Client: I have a nanobody, a single-domain antibody of 118 residues, and I want to know which changes make it a better binder. The target is a heavy metal transport/detoxification protein from Betaproteobacteria, and the stretch I have may be only one domain of it.

Target sequence: MEHTFQVHGMTCGHCEMAIKKAVLRLDTQAQVQIDRSHDTVVVQTEQARETVAHVIAEEGYVVA

Starting binder sequence: QVQLVESGGGLVQAGGSLRLSCAASGSTSSIHSEGWYRQAPGKQRDFLAVIFSSGTIVYADSVKGRFTISRDNAKNTAYLQMNSLKVEDTAVYYCAALQRGEDADDYWGQGTQVTVSS

This is the structural model for those sequences.
């Protein structure tokens, strides 16, 4: 499954790695693509959209 | 440093229940979340459940409705209540203490075996 999120507060490259780490804890085979210029995170995973949104939010970002 | 000790594993019949415990000691104030994972032979480690310091709880879809994570902050202990167990739940179960951010180390217990017989 592919989930697309609007994620605010991604102001540096460390933000991308923190989000990727958090998602990979849910699914070691997940694919994560991040476009900070458009506030977009795309995740390919078997985990539910809400599950992924929660772990991104817990890293301190606003998920729309 | 954080040390984690799992307990409560064992042999259980299908349809049964088991409660796993994960006692944490050491520098526990740095922990952002505590989670449960499992690994069957020849498979990748699977996420099961996580409880965040905020109180937010997240479950993997595969166990939602059957497993419940909780925490006793006074004892620094997380629990995984497993109900309606199936043979496919057979695995080594690990608890983890997880930190926020790119550079944070994760701490893992040594694992406890859960075997579900039919």
């Amino acid at each position: 499954m592919e989930h697309t999120f609007q994620v605010h507060g991604m102001t540096c490259g460390h933000c991308e790695m923190a989000i990727k780490k958090a998602v990979l804890r849910l699914d070691t085979q997940a694919q994560v693509q991040i476009d900070r210029s458009h506030d977009t995170v795309v995740v390919q995973t078997e985990q539910a959209r809400e599950t992924v949104a929660h772990v991104i939010a817990e890293e301190g970002y606003v998920v729309a | 440093q954080v040390q984690l000790v799992e307990s409560g594993g064992g042999l259980v019949q299908a349809g049964g229940s088991l409660r796993l415990s994960c006692a944490a000691s050491g520098s526990t104030s740095s922990i952002h979340s505590e989670g449960w994972y499992r690994q069957a032979p020849g498979k990748q480690r699977d996420f099961l459940a996580v409880i965040f310091s905020s109180g937010t709880i997240v479950y993997a879809d595969s166990v939602k409705g059957r497993f419940t994570i909780s925490r006793d902050n006074a004892k620094n202990t997380a629990y995984l209540q497993m109900n309606s167990l199936k043979v496919e739940d057979t695995a080594v179960y690990y608890c983890a203490a997880l930190q926020r951010g790119e550079d944070a180390d994760d701490y893992w217990g040594q694992g406890t075996q859960v075997t579900v017989s039919s």

How does the starting design sit?

Consultant: Residues are numbered sequentially along each chain. The binder covers two helical stretches of the target and the loops beside them. From CDR2, the binder's Phe52 packs against the target's Val55 and Glu58, Ser54 and Thr56 hydrogen-bond to Glu58, and Val58 rests on Thr51 and His54. From CDR3, Asp106 forms a salt bridge with the target's Arg25, Leu98 packs on that same arginine, and Glu102 reaches His14 and Met17. The framework adds Tyr37, bonded to the backbone of Arg25, and Phe47, against Leu26. All of this, structures and binding outcomes alike, is predicted from computed models of the two chains together, not measured.

Client: The first trial is G101Y, in CDR3. Gly101 makes a backbone hydrogen bond to the target's Glu59. If G101Y went into the binder, would the predicted complex be more or less stable?

Consultant: About equally stable, by the prediction, so the starting design remains the running best. Tyr101 now makes its backbone bond to the target's Lys21 instead of Glu59. Nearby, the binder's His32 switches from the backbone of Glu58 to Glu59, Thr56 gains packing on Glu58, and Arg100 loses its packing on Glu59. The likely reading is that these gains and losses roughly cancel.

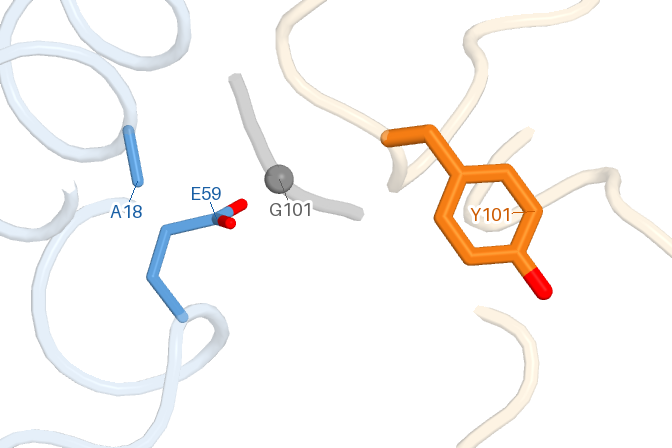
G101Y in close-up, with the old side chain in gray, the new one in orange and the target's Ala18 and Glu59 in blue. Here and below, any dashes link polar atoms that lie close in one sampled model; the text counts only contacts that most of the models share.

Client: Next is A104P, also in CDR3, where Ala104 makes a backbone hydrogen bond to the target's Lys21. Before I put A104P on the order sheet, tell me: is it expected to hurt binding?

Consultant: Yes, predicted binding suffers, and the starting design stays in place. The model finds no reliable placement for Pro104, so its new contacts can't be read. Proline's ring stiffens the backbone, which probably suits this position poorly, since the backbone itself makes the contact here.

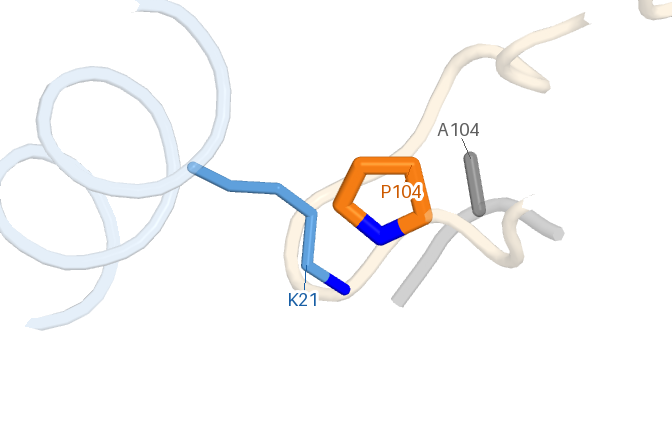
A104P in close-up, beside the target's Lys21.

Client: Then R100S. Arg100, in CDR3, hydrogen-bonds to the backbone of the target's Glu58 and packs on Glu59. Would the R100S variant be predicted to bind better or worse than the running best?

Consultant: Neither; the two are predicted to bind about the same, and the starting design is kept. Ser100 is short and has only a marginal contact with Glu59. Losing that much contact at so little predicted cost suggests that the arginine was contributing little overall.

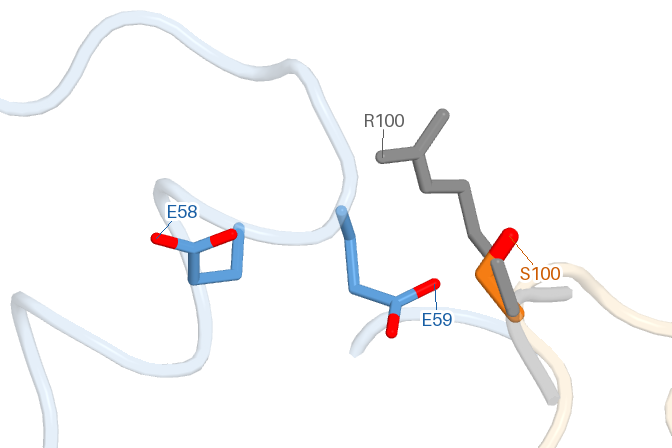
R100S in close-up, with the target's Glu58 and Glu59.

Client: Now E102H. Glu102, in CDR3, hydrogen-bonds to the target's His14 and packs on His14 and Met17. Is predicted binding preserved, improved or reduced following E102H?

Consultant: Preserved, so there is still no change to the running best. His102 keeps both the hydrogen bond to His14 and the packing on His14 and Met17. Because the contacts survive the loss of glutamate's negative charge, that charge is probably not essential here.

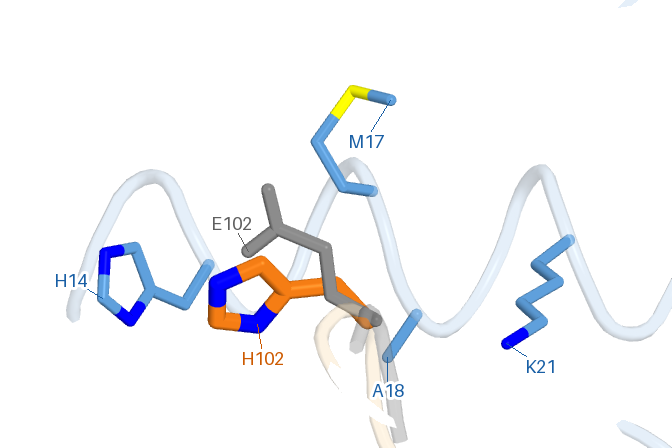
E102H in close-up, with the target's His14, Met17, Ala18 and Lys21.

Client: The next trial makes three changes: V58L + L98F + R100L. Val58, in CDR2, packs on the target's Thr51 and His54. In CDR3, Leu98 packs on Arg25, and Arg100 bonds to the backbone of Glu58 and packs on Glu59. Consider the set: is it predicted to raise, lower or preserve binding?

Consultant: It raises it, by the prediction, and the triple variant becomes the running best. Leu58 and Phe98 keep the same target neighbors as before. Leu100 keeps the packing on Glu59 but loses the bond to Glu58, while the binder's Glu102 gains a backbone hydrogen bond to the target's Lys21. Larger nonpolar side chains at 58 and 98 may fill their contacts better, but the three changes came together, so none can be credited alone.

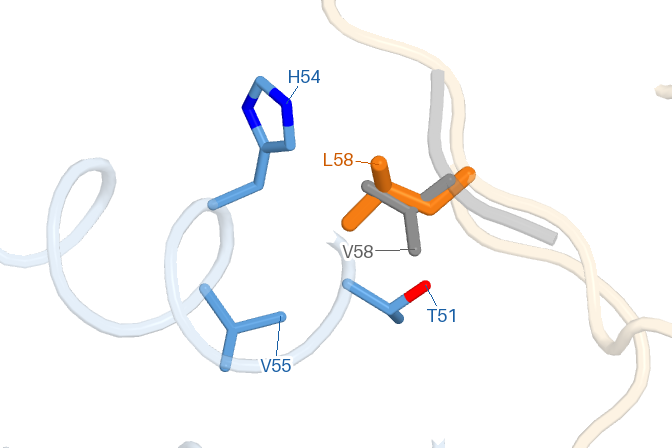
V58L in close-up, with the target's Thr51, His54 and Val55.

Client: On that design, T56S. Thr56, in CDR2, hydrogen-bonds to the target's Glu58. How would you classify the T56S variant from the predictions: affinity-enhancing, affinity-reducing or neutral?

Consultant: Predicted neutral, so the triple variant carries on unchanged. Ser56 keeps the bond to Glu58 and adds one to His54. Both residues carry a hydroxyl, which is probably what matters at this position, and the extra bond brings no visible gain.

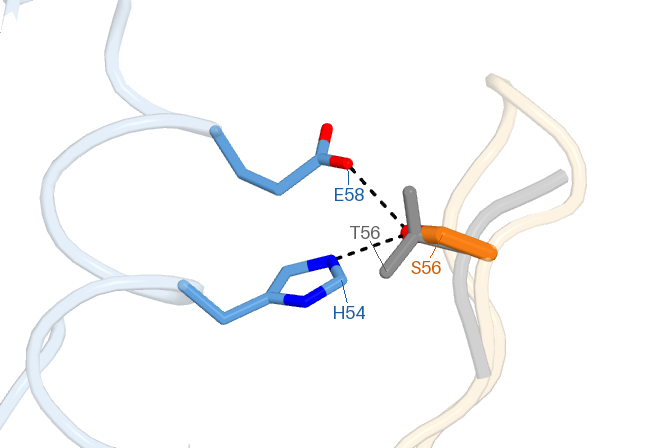
T56S in close-up, with the target's His54 and Glu58.

Client: Another combination: S54Y + L100N + E102I. Ser54 hydrogen-bonds to the target's Glu58, and Leu100 packs on Glu59. Glu102 bonds to His14, packs on His14, Met17 and Ala18, and makes a backbone bond to Lys21. If all three went in, would the predicted complex be more or less stable?

Consultant: Much less stable, according to the prediction, and the set is dropped. None of the three new side chains has a dependable modelled position. One plausible factor is bulky tyrosine replacing small serine, but the changes can't be separated, so the blame can't be assigned.

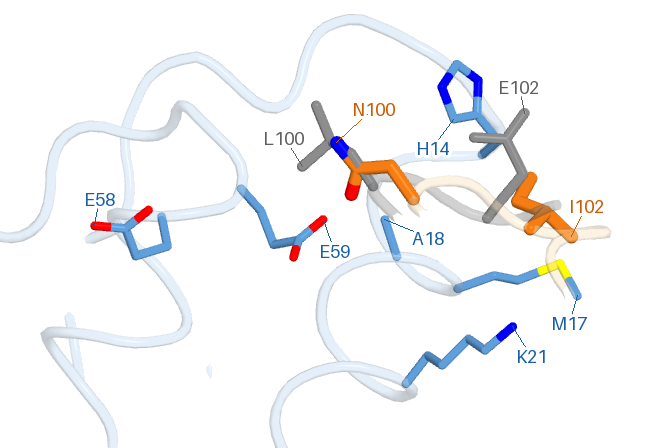
E102I and L100N in close-up, with the target's His14, Met17, Ala18, Lys21, Glu58 and Glu59.

Client: Now E102V + D103E. Glu102 has the contacts just described, and its neighbor Asp103 has only a glancing contact with the target's Lys21. Before this pair goes on the order sheet: is it expected to hurt binding?

Consultant: No, it is predicted to be essentially neutral, and the running best stays as it was. Val102 still packs on His14 and Met17, but the bond to His14 and the backbone bond to Lys21 are gone. So is the binder's Gly101 backbone bond to Glu59. Glu103 touches Lys21 as lightly as Asp103 did. Nonpolar packing at 102 may make up for some of the lost polar contact.

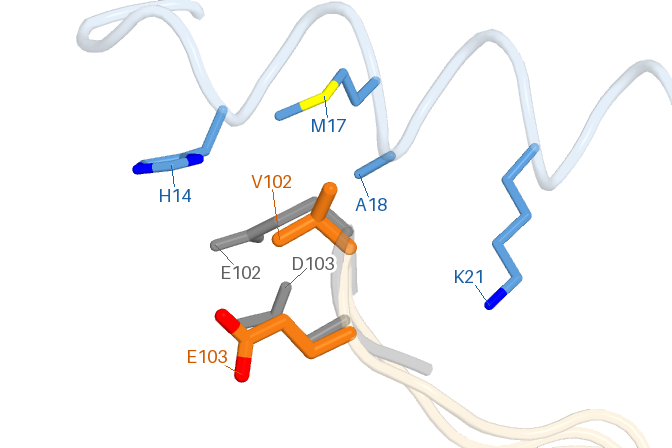
E102V and D103E in close-up, with the target's His14, Met17, Ala18 and Lys21.

Client: H32R + L58I next. His32, in CDR1, hydrogen-bonds to the backbone of the target's Glu58, and Leu58 packs on Thr51 and His54. Would this variant be predicted to bind better or worse than the running best?

Consultant: Worse than the running best, by the prediction, so neither change is kept. Arg32 holds no lasting contact with the target, despite its positive charge and the acidic residues nearby. Ile58 still packs on Thr51 and His54. The lost contact at 32 may contribute, but this pair alone can't show which change matters more.

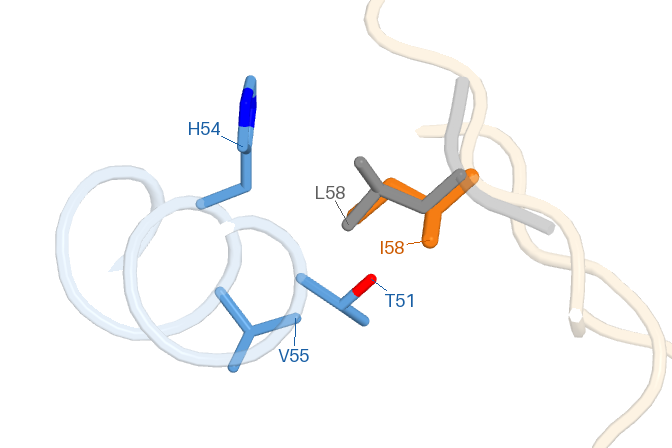
L58I in close-up, with the target's Thr51, His54 and Val55.

Client: Back to position 104 with A104G. Ala104 still makes its backbone hydrogen bond to the target's Lys21. Is predicted binding preserved, improved or reduced following A104G?

Consultant: Improved, on the prediction, and A104G joins the running best. Gly104 makes the same backbone bond to Lys21, so the listed contacts don't explain the gain. Glycine is smaller and more flexible than alanine, which may let the loop settle more easily.

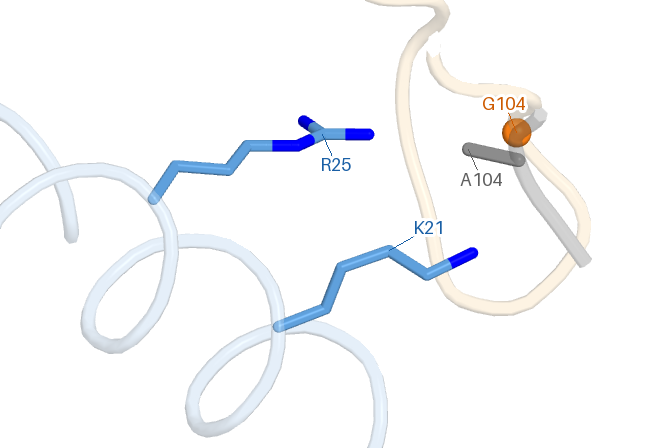
A104G in close-up, with the target's Lys21 and Arg25.

Client: Now L100I + D106F. Leu100 packs on the target's Glu59, and Asp106 forms the salt bridge with Arg25. Consider the pair: is it predicted to raise, lower or preserve binding?

Consultant: It lowers predicted binding by a wide margin, so the design carrying Gly104 stays. Neither new residue is placed with any confidence. Phenylalanine has no charge to pair with Arg25, which is a likely part of the loss, though L100I came along with it.

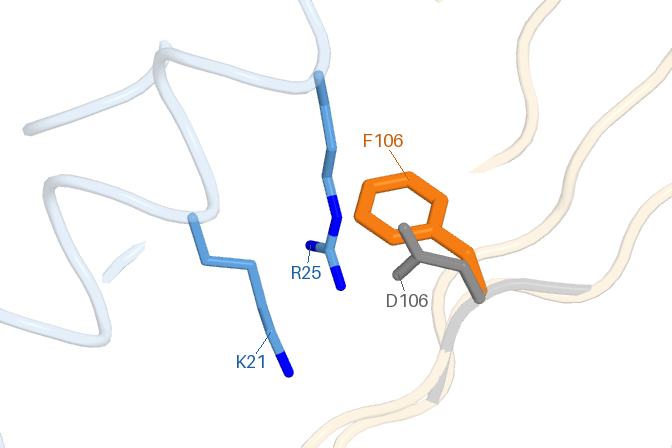
D106F laid onto the earlier design's pose, with the target's Lys21 and Arg25.

Client: Another trio: S54Y + L58M + D106E. Ser54 hydrogen-bonds to the target's Glu58, Leu58 packs on Thr51 and His54, and Asp106 pairs with Arg25. Do the predictions class this variant as affinity-enhancing, affinity-reducing or neutral?

Consultant: Strongly affinity-reducing, as predicted, and nothing is carried forward. The model gives no trustworthy position for any of the three. Glutamate keeps aspartate's charge but is longer, so charge alone evidently doesn't rescue the set. Which change does the damage remains open.

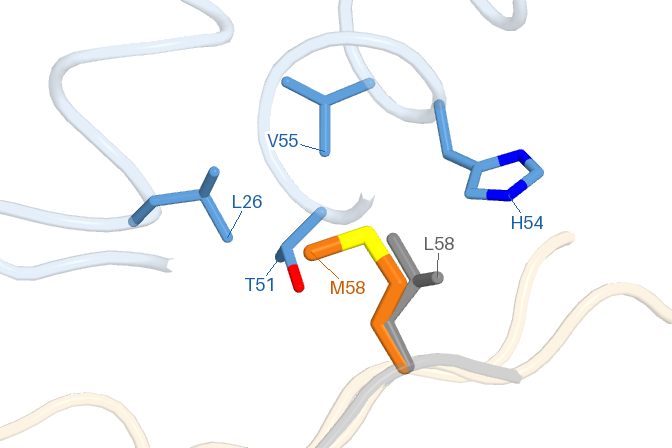
L58M laid onto the earlier design's pose, with the target's Leu26, Thr51, His54 and Val55.

Client: S33A + S54T, then. Ser33, in CDR1, has no lasting contact with the target, while Ser54 hydrogen-bonds to Glu58. With both in the binder, would the predicted complex be more or less stable?

Consultant: More stable, by the prediction, and the pair enters the running best. Thr54 keeps the bond to Glu58 and also packs on it, and the binder's Leu100 now packs on Glu58 too. His32 loses its bond to the Glu58 backbone, and Ala33 still touches nothing on the target. Threonine's extra methyl group probably helps the packing, but S33A can't be ruled out as a contributor.

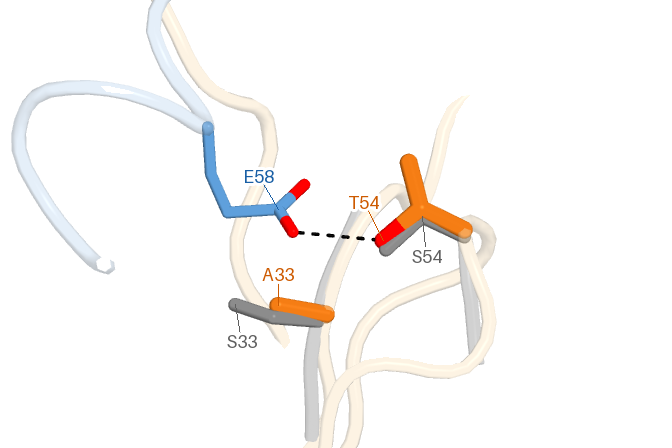
S54T and S33A in close-up, with the target's Glu58.

Client: L58I again, this time by itself. Leu58 packs on the target's Thr51 and His54. Before I put it on the order sheet: is it expected to hurt binding?

Consultant: Yes, predicted binding suffers badly, and Leu58 stays. Ile58 packs on the same two target residues, so the contacts don't explain the drop. The two side chains are equal in size and differ in where they branch, so shape is the likeliest cause.

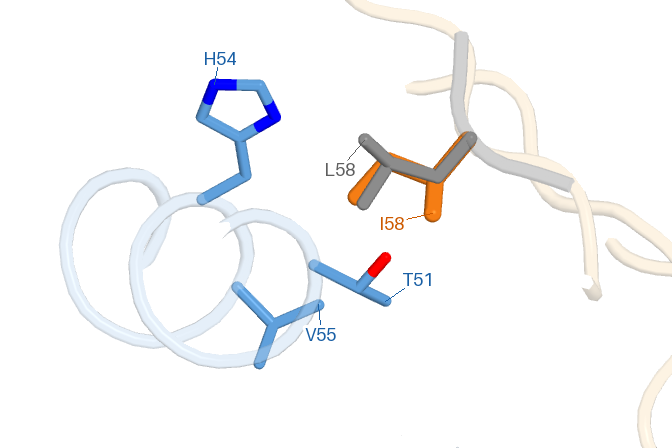
L58I alone in close-up, with the target's Thr51, His54 and Val55.

Client: Next, F52Y + T54F + F98E. Phe52 packs on the target's Glu58, Thr54 bonds to and packs on that same residue, and Phe98 packs on Arg25. Would this variant be predicted to bind better or worse than the running best?

Consultant: Far worse, by the prediction, and all three changes are set aside. The model can't place any of the new side chains convincingly. Phenylalanine at 54 has no hydroxyl to bond with Glu58, a probable handicap, but the trial doesn't isolate it.

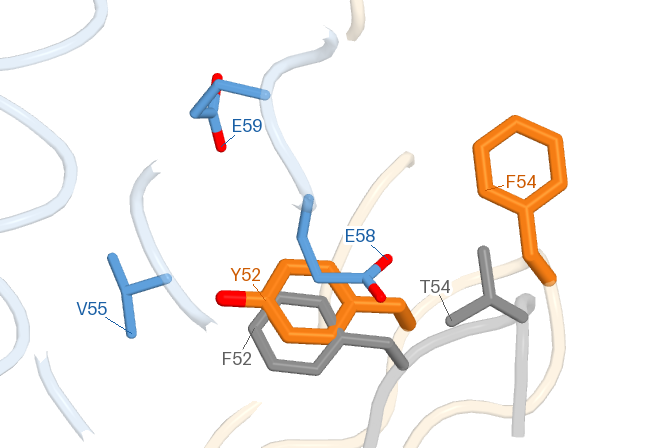
F52Y and T54F in close-up, with the target's Val55, Glu58 and Glu59.

Client: F52Y returns in F52Y + T54S + L58P. Phe52 and Thr54 have the Glu58 contacts just described, and Leu58 packs on Thr51 and His54. Is predicted binding preserved, improved or reduced?

Consultant: Reduced, the prediction says, so the running best holds. Tyr52 packs on Val55 and Glu58, and Ser54 keeps its bond to Glu58 but not the packing. Pro58 keeps Thr51 and loses His54, which the binder's Thr56 now packs on instead. The thinner packing at 54 and 58 may explain the loss, though the shares can't be divided.

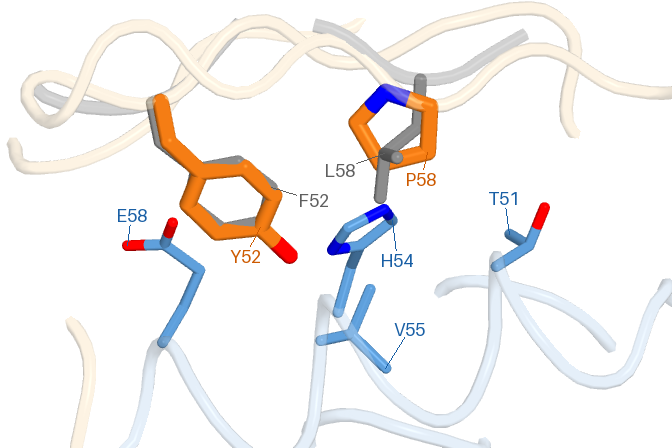
L58P and F52Y in close-up, with the target's Thr51, His54, Val55 and Glu58.

Client: E102A now. Glu102 hydrogen-bonds to the target's His14, packs on His14 and Met17, and makes a backbone bond to Lys21. Is E102A predicted to raise, lower or preserve binding?

Consultant: It raises predicted binding, and E102A is adopted. Ala102 gives up the bond to His14 but keeps the packing on His14 and Met17 and the backbone bond to Lys21. A small nonpolar residue probably fits this contact well enough that the polar group isn't needed.

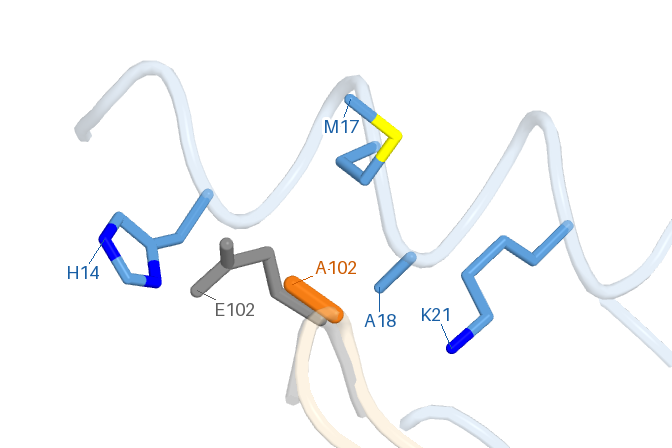
E102A in close-up, with the target's His14, Met17, Ala18 and Lys21.

Client: So which design is the overall best, and how does it compare with the start?

Consultant: The one that includes E102A. It is predicted to bind far better than the starting design, from which it differs by S33A + S54T + V58L + L98F + R100L + E102A + A104G.

Final binder sequence: QVQLVESGGGLVQAGGSLRLSCAASGSTSSIHAEGWYRQAPGKQRDFLAVIFSTGTILYADSVKGRFTISRDNAKNTAYLQMNSLKVEDTAVYYCAAFQLGADGDDYWGQGTQVTVSS

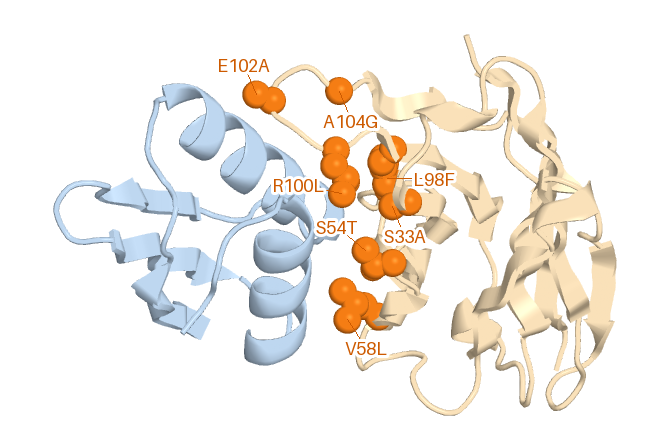
The whole final complex, with the target in pale blue, the binder in pale orange and the side chains that differ from the start as orange spheres.

Client: What does this target want from a binder?

Consultant: Start with the target's Arg25. The predictions favor an aspartate at 106 to pair with it and a nonpolar side chain at 98 to pack on it. Phenylalanine and glutamate at 106, and glutamate at 98, appear only in combinations that fall sharply, so the case for each is suggestive.

Around Glu58, they favor small hydroxyl residues. Threonine at 54 comes in with a gain shared with S33A, while tyrosine and phenylalanine there occur only in failing sets. At 56, serine and threonine are predicted to be equivalent. Phenylalanine at 52 is the safer choice, since tyrosine appears only in losing combinations.

Against Thr51 and His54, position 58 favors leucine. Isoleucine is the clearest thing to avoid, because it loses heavily on its own even with its contacts intact. Methionine and proline appear only in losing sets.

Near His14, Met17 and Lys21, the predictions favor a compact CDR3: alanine at 102 and glycine at 104, each supported by a single-change trial. Proline at 104 is one to avoid. At 100, leucine belongs to a winning set and serine is tolerated in the starting design, so a charge there seems unnecessary.

The wider lesson is that keeping a contact doesn't guarantee keeping the predicted affinity. Shape and backbone freedom seem to count as well, and combined changes need separating before any one of them is trusted.